Scientist: What surface does the binder cover on this target, a MarR family transcriptional regulator from Xanthomonadaceae?

The target sequence is MRVQNETPGVPASGCSCHRLRKIARLMTQRYDRALAPAGINVNQYAILRHARGQPQTVGALARSLGMERSTLSRDLGHLVAAGWVCLQRDPDDARQRRVEMRPAGDAVLRVAEPLWRATQLQIEALMGVDEVGRLHAVLDRATRTLAA

The starting minibinder, 77 residues long, is MSEEERRRAEMRELLREFKRGAREALEVIRRIEEGFREAGLEGNPEARRHLAETKEILRRAREVLKRKAAEYERLLR

The two are predicted to dock like this:
Amino acid sequence: MRVQNETPGVPASGCSCHRLRKIARLMTQRYDRALAPAGINVNQYAILRHARGQPQTVGALARSLGMERSTLSRDLGHLVAAGWVCLQRDPDDARQRRVEMRPAGDAVLRVAEPLWRATQLQIEALMGVDEVGRLHAVLDRATRTLAA
Amino acid sequence: MSEEERRRAEMRELLREFKRGAREALEVIRRIEEGFREAGLEGNPEARRHLAETKEILRRAREVLKRKAAEYERLLR
């Protein structure tokens, strides 16, 4: 796919937040479209991928995803309703819940993962493998700096 | 290590990445087809259209990566 050099109607802002929101929206739309046959969007996909394996507390999962706990809790409600995960009481701390992957969650990931990977390869081909790597490095550094 | 040696090492790493990506594009297609089969989507018209579109996307991505690999092979000679 070829991107035309048009950003009609809106002058580019010097604001970093605006730039990040714009590219996040474009990326999200691309991944959501790619994942649609699996019945999952990219946010849900990321949560399921990180929830795979040993059960984790909601807090630990939120930290690995870079999400606020309250936001993750709301999104998990949808995943529970879909039957992809379940929440269980933490045996060591009754105030906490652990997220456990269910077989239906594994099944949806098997369909979704290659669709996600196809999108990654497309982006690498469009932007360049080295440019994607530089983008990731800058974003990771910014995350560490601003989270301090 | 000299600056030229460092640059050539970076180019060799990129060459490996281009080749890997081109191989992955073919493998990813097979995995999508297998996943669609397991999910009962082979007869679904929307899924078939999506698969065809994804195959074309991956074909184009593979061609770009192969062209880059060939370019870097020439530069490293």

Colleague: Its two helices cover a helical patch: a largely nonpolar strip including target P114, L115, A118 and L121, bordered by charged residues such as R117. Every binding effect here is a prediction from computed structures, with nothing measured.

Scientist: In the opening round, would binder mutation A25G make binding weaker or stronger?

Colleague: Weaker, the predictions say. Both residues only graze target L121, so contacts don't explain it. Glycine's flexibility may destabilize the first helix. The starting design remains the parent sequence, the best so far.

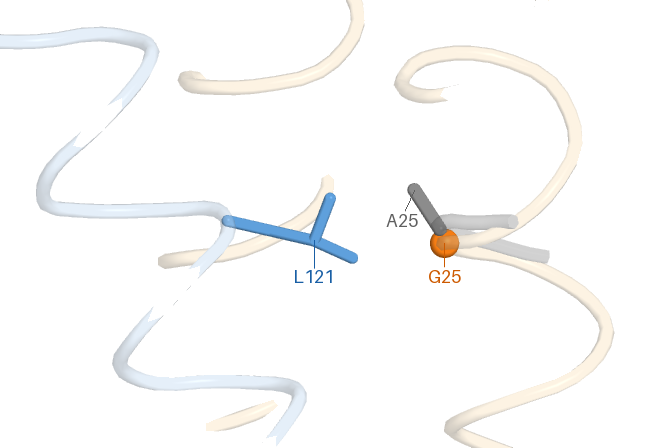
A25G beside target L121, with the old side chain gray, the new orange and target residues blue. Only one of the repeated predictions is pictured each time, with dashes for its possible hydrogen bonds; some don't hold up in repeat predictions, and the text doesn't count them.

Scientist: Does binding survive L14K with R60E intact?

Colleague: No, it is predicted to weaken sharply. K14 keeps leucine's contact with target D130 and adds a salt bridge, while position 60 has no lasting contact either way. That leaves the loss unexplained.

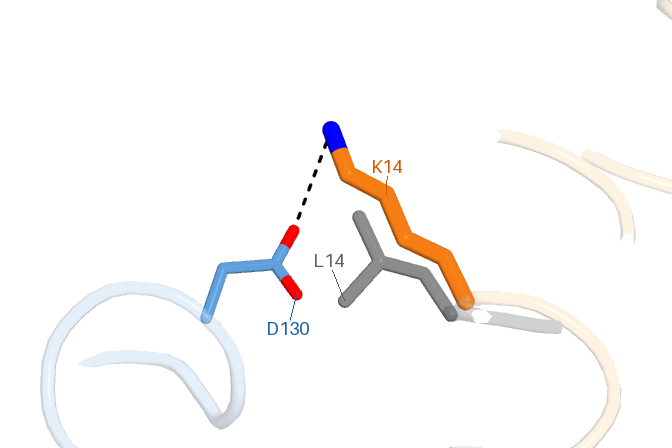
L14K beside target D130.

Scientist: If the H50P variant were made, would it lose grip?

Colleague: Yes, its predicted grip loosens greatly. H50, in the second helix, hydrogen-bonds to the backbone of target R33 and A34 and rests against A34 and P37. The variant cannot be placed reliably, perhaps because proline donates no hydrogen bonds and disrupts helices.

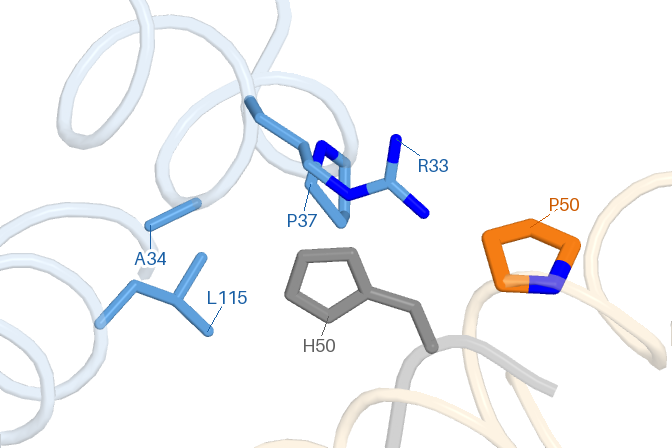
H50P laid onto the parent's pose, with target R33, A34, P37 and L115.

Scientist: Does R31E with I32L bind more tightly than the parent sequence?

Colleague: Yes, more tightly in the model. Position 31 trades a salt bridge with target E113 for one with R117, still touching P114. L32 covers target P114 and L115 as isoleucine does. Binder E27 also gains a bridge to target R117, and binder R20 to target E124. Better charge pairing may help, though neither mutation is isolated. Both carry forward.

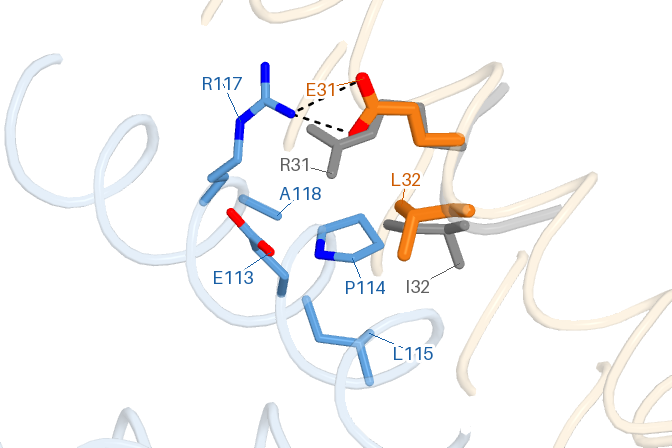
R31E and I32L with target E113, P114, L115, R117 and A118.

Scientist: If L65F were the only difference from this parent sequence, would binding remain the same?

Colleague: No, it is expected to increase. Leucine, in the second helix, only brushes target L121 and V129, whereas phenylalanine lies against L121, E124 and A125. The larger ring probably fills space that leucine leaves open. F65 joins the parent sequence.

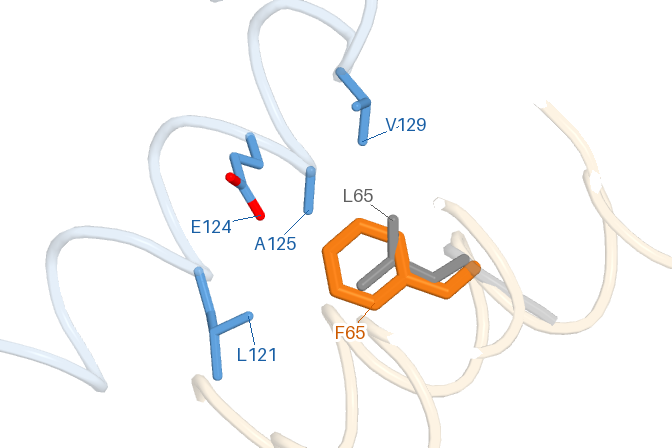
L65F with target L121, E124, A125 and V129.

Scientist: Would L32D bind more weakly or more strongly?

Colleague: More weakly, by prediction. Aspartate still touches target P114 but trades packing against L115 for a backbone hydrogen bond, and binder E24 loses its packing against target R117. The new bond probably cannot repay stripping water from a charge.

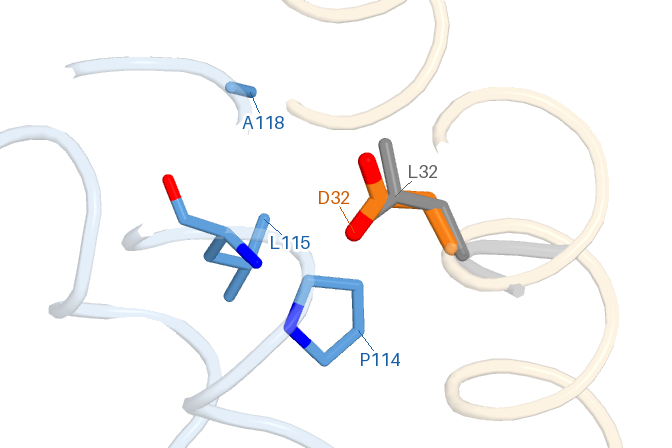
L32D with target P114, L115 and A118.

Scientist: Does binding survive E24T with V28K?

Colleague: Predicted binding weakens. T24 still touches target R117 and L121, while K28 gives up target A118 and pairs with E113. Binder positions 24, 27 and 31 all lose their salt bridges to R117, as does R20 to target E124. Removing an acid while adding a base may upset this network.

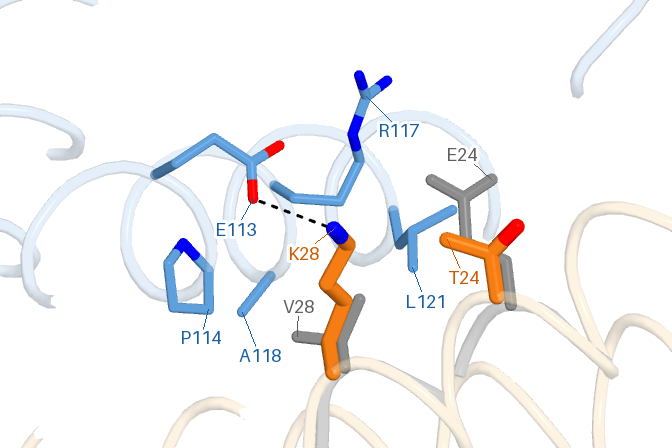
E24T and V28K with target E113, P114, R117, A118 and L121.

Scientist: Would L32V lose grip on the target?

Colleague: No, its modelled grip stays about the same. Valine also covers target P114 and L115, suggesting that nonpolar character matters more than exact shape. The parent sequence keeps L32.

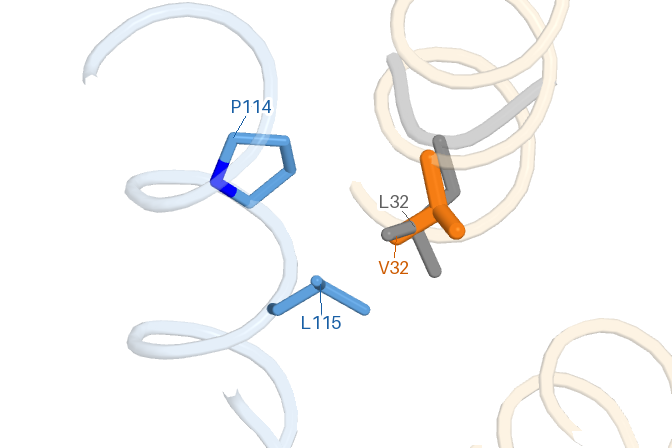
L32V with target P114 and L115.

Scientist: Does L41Y with L58I bind more tightly?

Colleague: No, far less tightly in the predictions. Binder loop residue L41 skims target P37 and V111; tyrosine leans on P37 and hydrogen-bonds to its backbone. However, position 58 keeps target A118 but loses L121, and binder H50 loses its bond to target R33. This round cannot separate the two mutations.

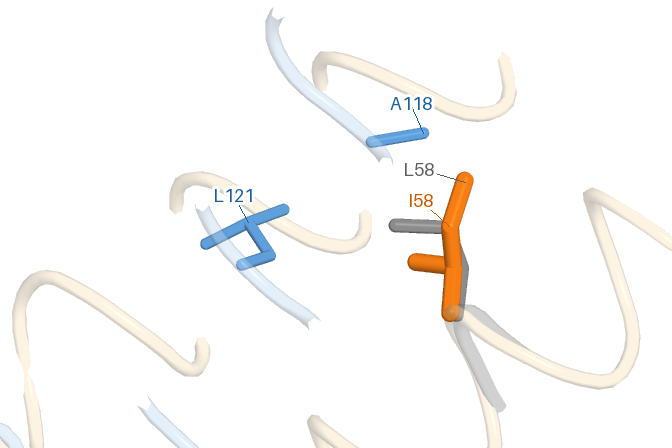
L58I with target A118 and L121.

Scientist: If E24K and L41V were the only differences, would binding remain the same?

Colleague: No, it is computed to fall steeply. K24 still touches target L121, but puts a positive charge beside R117 in place of a salt bridge. Binder R20 and E27 lose their bridges too, and V41 loses the loop's faint contact. Repulsion plausibly contributes.

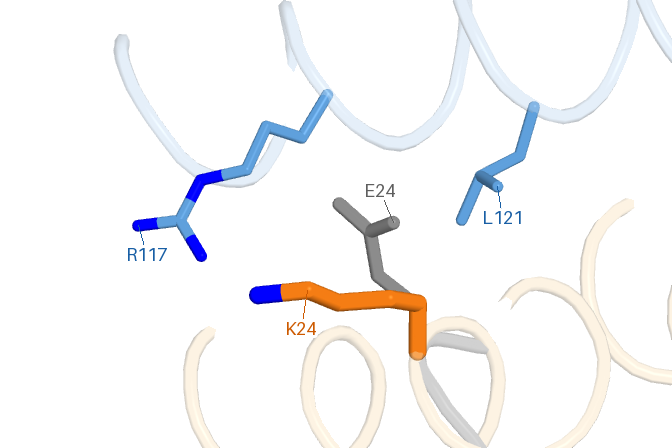
E24K with target R117 and L121.

Scientist: Would F36H with F65E be weaker or stronger?

Colleague: Much weaker, the model suggests. H36 loses phenylalanine's hold on target P37, V111 and L115. E65 gives up packing against target L121, E124 and A125, and sits near E124's like charge. Binder H50 also loses its backbone bonds, and E31 its contact with target P114. Losing either nonpolar ring could be costly.

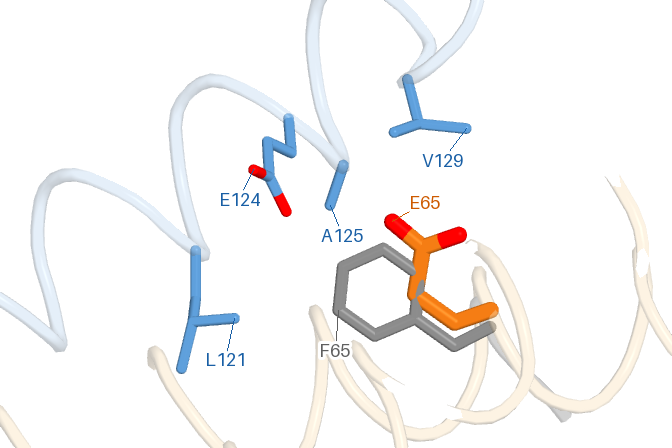
F65E with target L121, E124, A125 and V129.

Scientist: Does binding survive E34K intact?

Colleague: No, predicted binding drops sharply. Neither residue at this first-helix position steadily touches the target, yet the binder shifts and its H50 loses the bond to target R33. Direct contacts don't explain why.

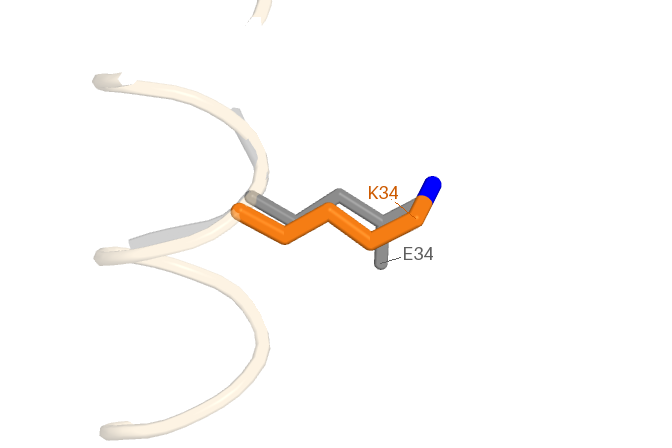
E34K, with the old binder laid onto the new pose and no target residue close enough to draw.

Scientist: Would E38L with I57V lose grip?

Colleague: No, its expected grip is about the same. L38 merely brushes target R110 where glutamate forms a salt bridge, and V57 keeps isoleucine's contact with target Q122. That bridge seems dispensable here. Neither mutation is kept.

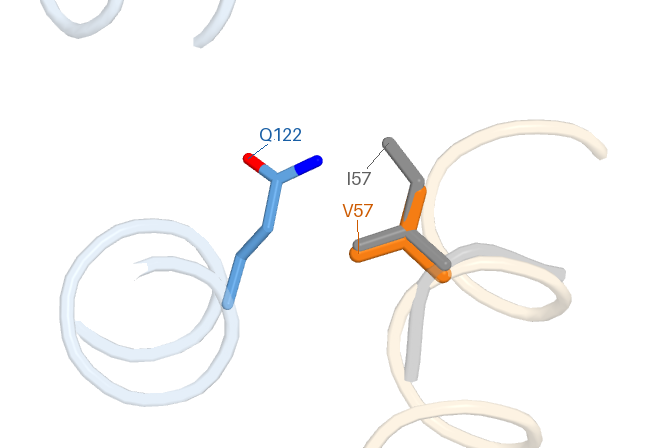
I57V with target Q122.

Scientist: Does L32K with E38A bind more tightly?

Colleague: No, far less tightly by prediction, and no reliable binding arrangement emerges. In the parent sequence, L32 covers target P114 and L115, and E38 pairs with target R110. Given the results with aspartate and valine, charge at position 32 is the likelier cause.

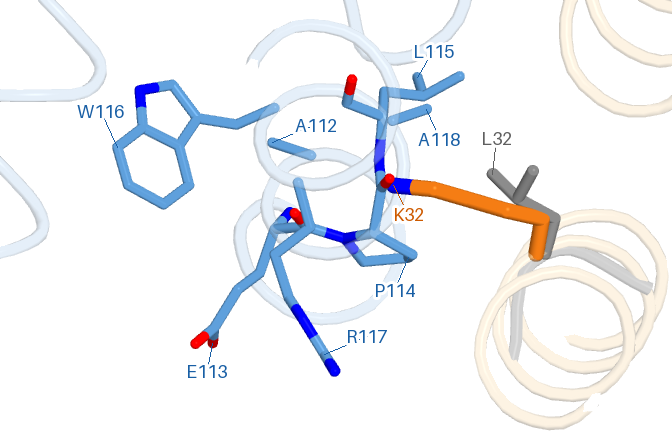
L32K laid onto the parent's pose, with target A112 through A118.

Scientist: With only F18T and L58I changed, would binding remain the same?

Colleague: Yes, roughly, in the model. T18 only skims target V129, which phenylalanine packs against. I58 again keeps target A118 but loses L121, and H50's bond to target R33 goes. Binder V28 now reaches L121, perhaps compensating. This casts suspicion on L41Y in the earlier pairing. The parent sequence stands.

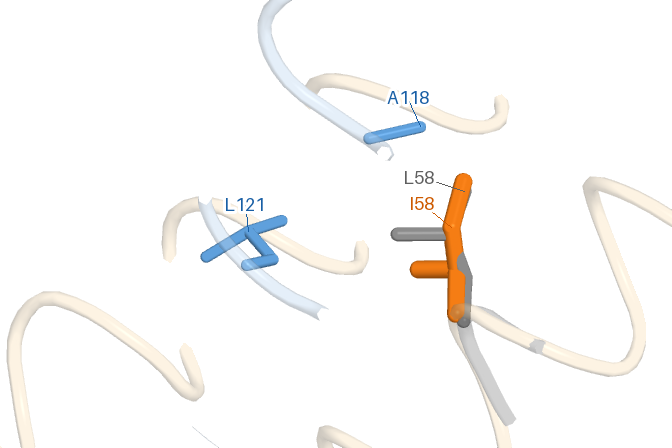
L58I with target A118 and L121.

Scientist: Would L41N with A61D be weaker or stronger?

Colleague: Far weaker, as computed. N41 loses the loop's light contact. A61, in the second helix, grazes target L121 and A125, whereas aspartate presses against A125. Binder F36 also comes away from target P37, V111 and L115. Charge on a nonpolar surface, an altered loop, or both may be responsible.

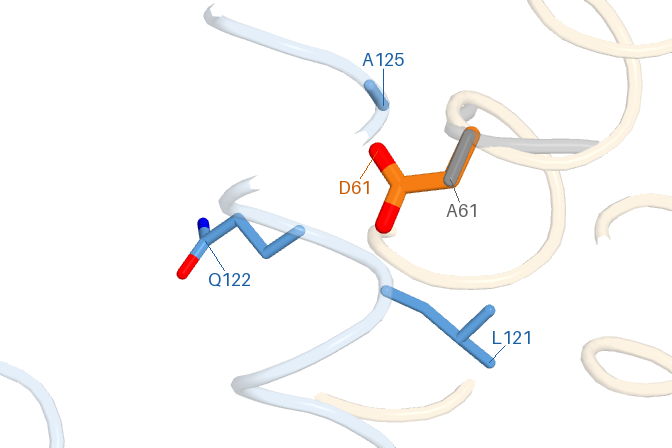
A61D with target L121, Q122 and A125.

Scientist: Does binding survive V28T intact?

Colleague: Yes, essentially intact in the predictions. Threonine keeps target P114 and A118 but loses R117, and binder E24 and E27 lose their bridges to R117. Its valine-like shape and E31's remaining bridge may suffice. The parent sequence keeps V28.

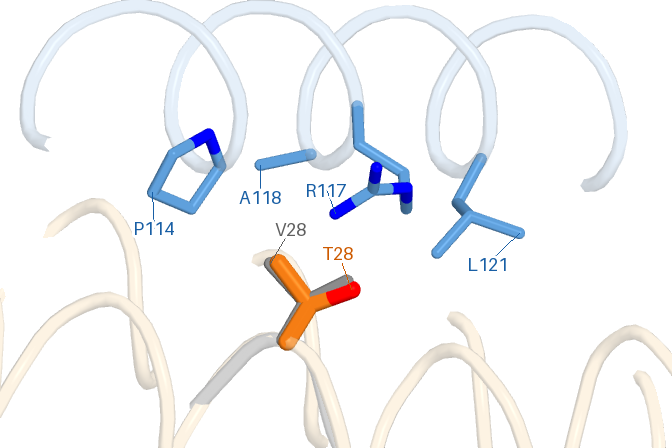
V28T with target P114, R117, A118 and L121.

Scientist: Would F36K lose grip?

Colleague: Yes, its modelled grip loosens greatly. Lysine keeps none of phenylalanine's contacts with target P37, V111 and L115, and binder E31 slips off target P114. A flexible, charged chain apparently cannot replace the ring on this nonpolar patch.

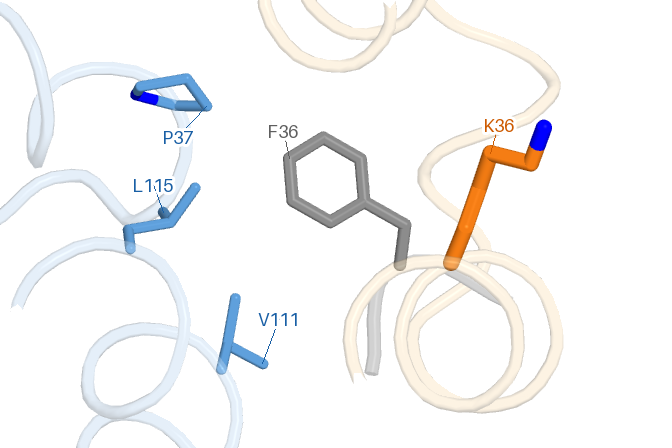
F36K with target P37, V111 and L115.

Scientist: Which design is best overall?

Colleague: The one carrying R31E, I32L and L65F, predicted to bind better than the start, with a confidently modelled interface: MSEEERRRAEMRELLREFKRGAREALEVIRELEEGFREAGLEGNPEARRHLAETKEILRRAREVFKRKAAEYERLLR

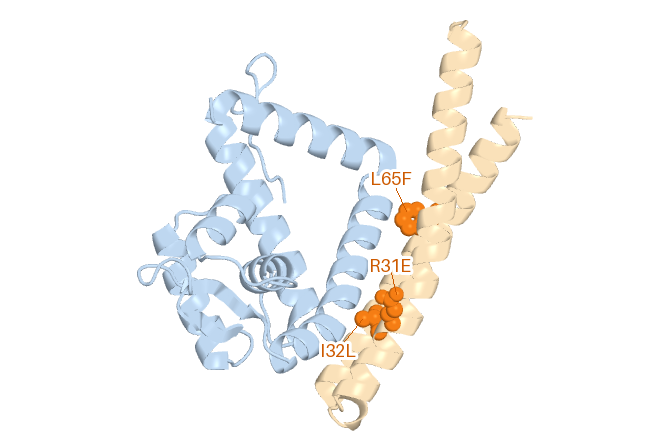
The final complex, with the target pale blue, the binder pale orange and the mutated side chains as orange spheres.

Scientist: So what does this target want from a binder?

Colleague: The predictions favor nonpolar coverage: phenylalanine at binder position 36 against target P37, V111 and L115, an aliphatic residue at 32 against P114 and L115, and phenylalanine at 65 against L121, E124 and A125. They also favor keeping binder H50 by the target backbone, valine or threonine at 28, and acids at 24, 27 and 31 around target R117, though not every bridge is needed.

They disfavor charge at binder 32 or 36, glycine at 25, proline at 50 and lysine at 34. Paired mutations also suggest caution with lysine at 24 or 28, acids at 61 or 65, and replacing loop residue L41. An added salt bridge or hydrogen bond does not by itself ensure better predicted binding.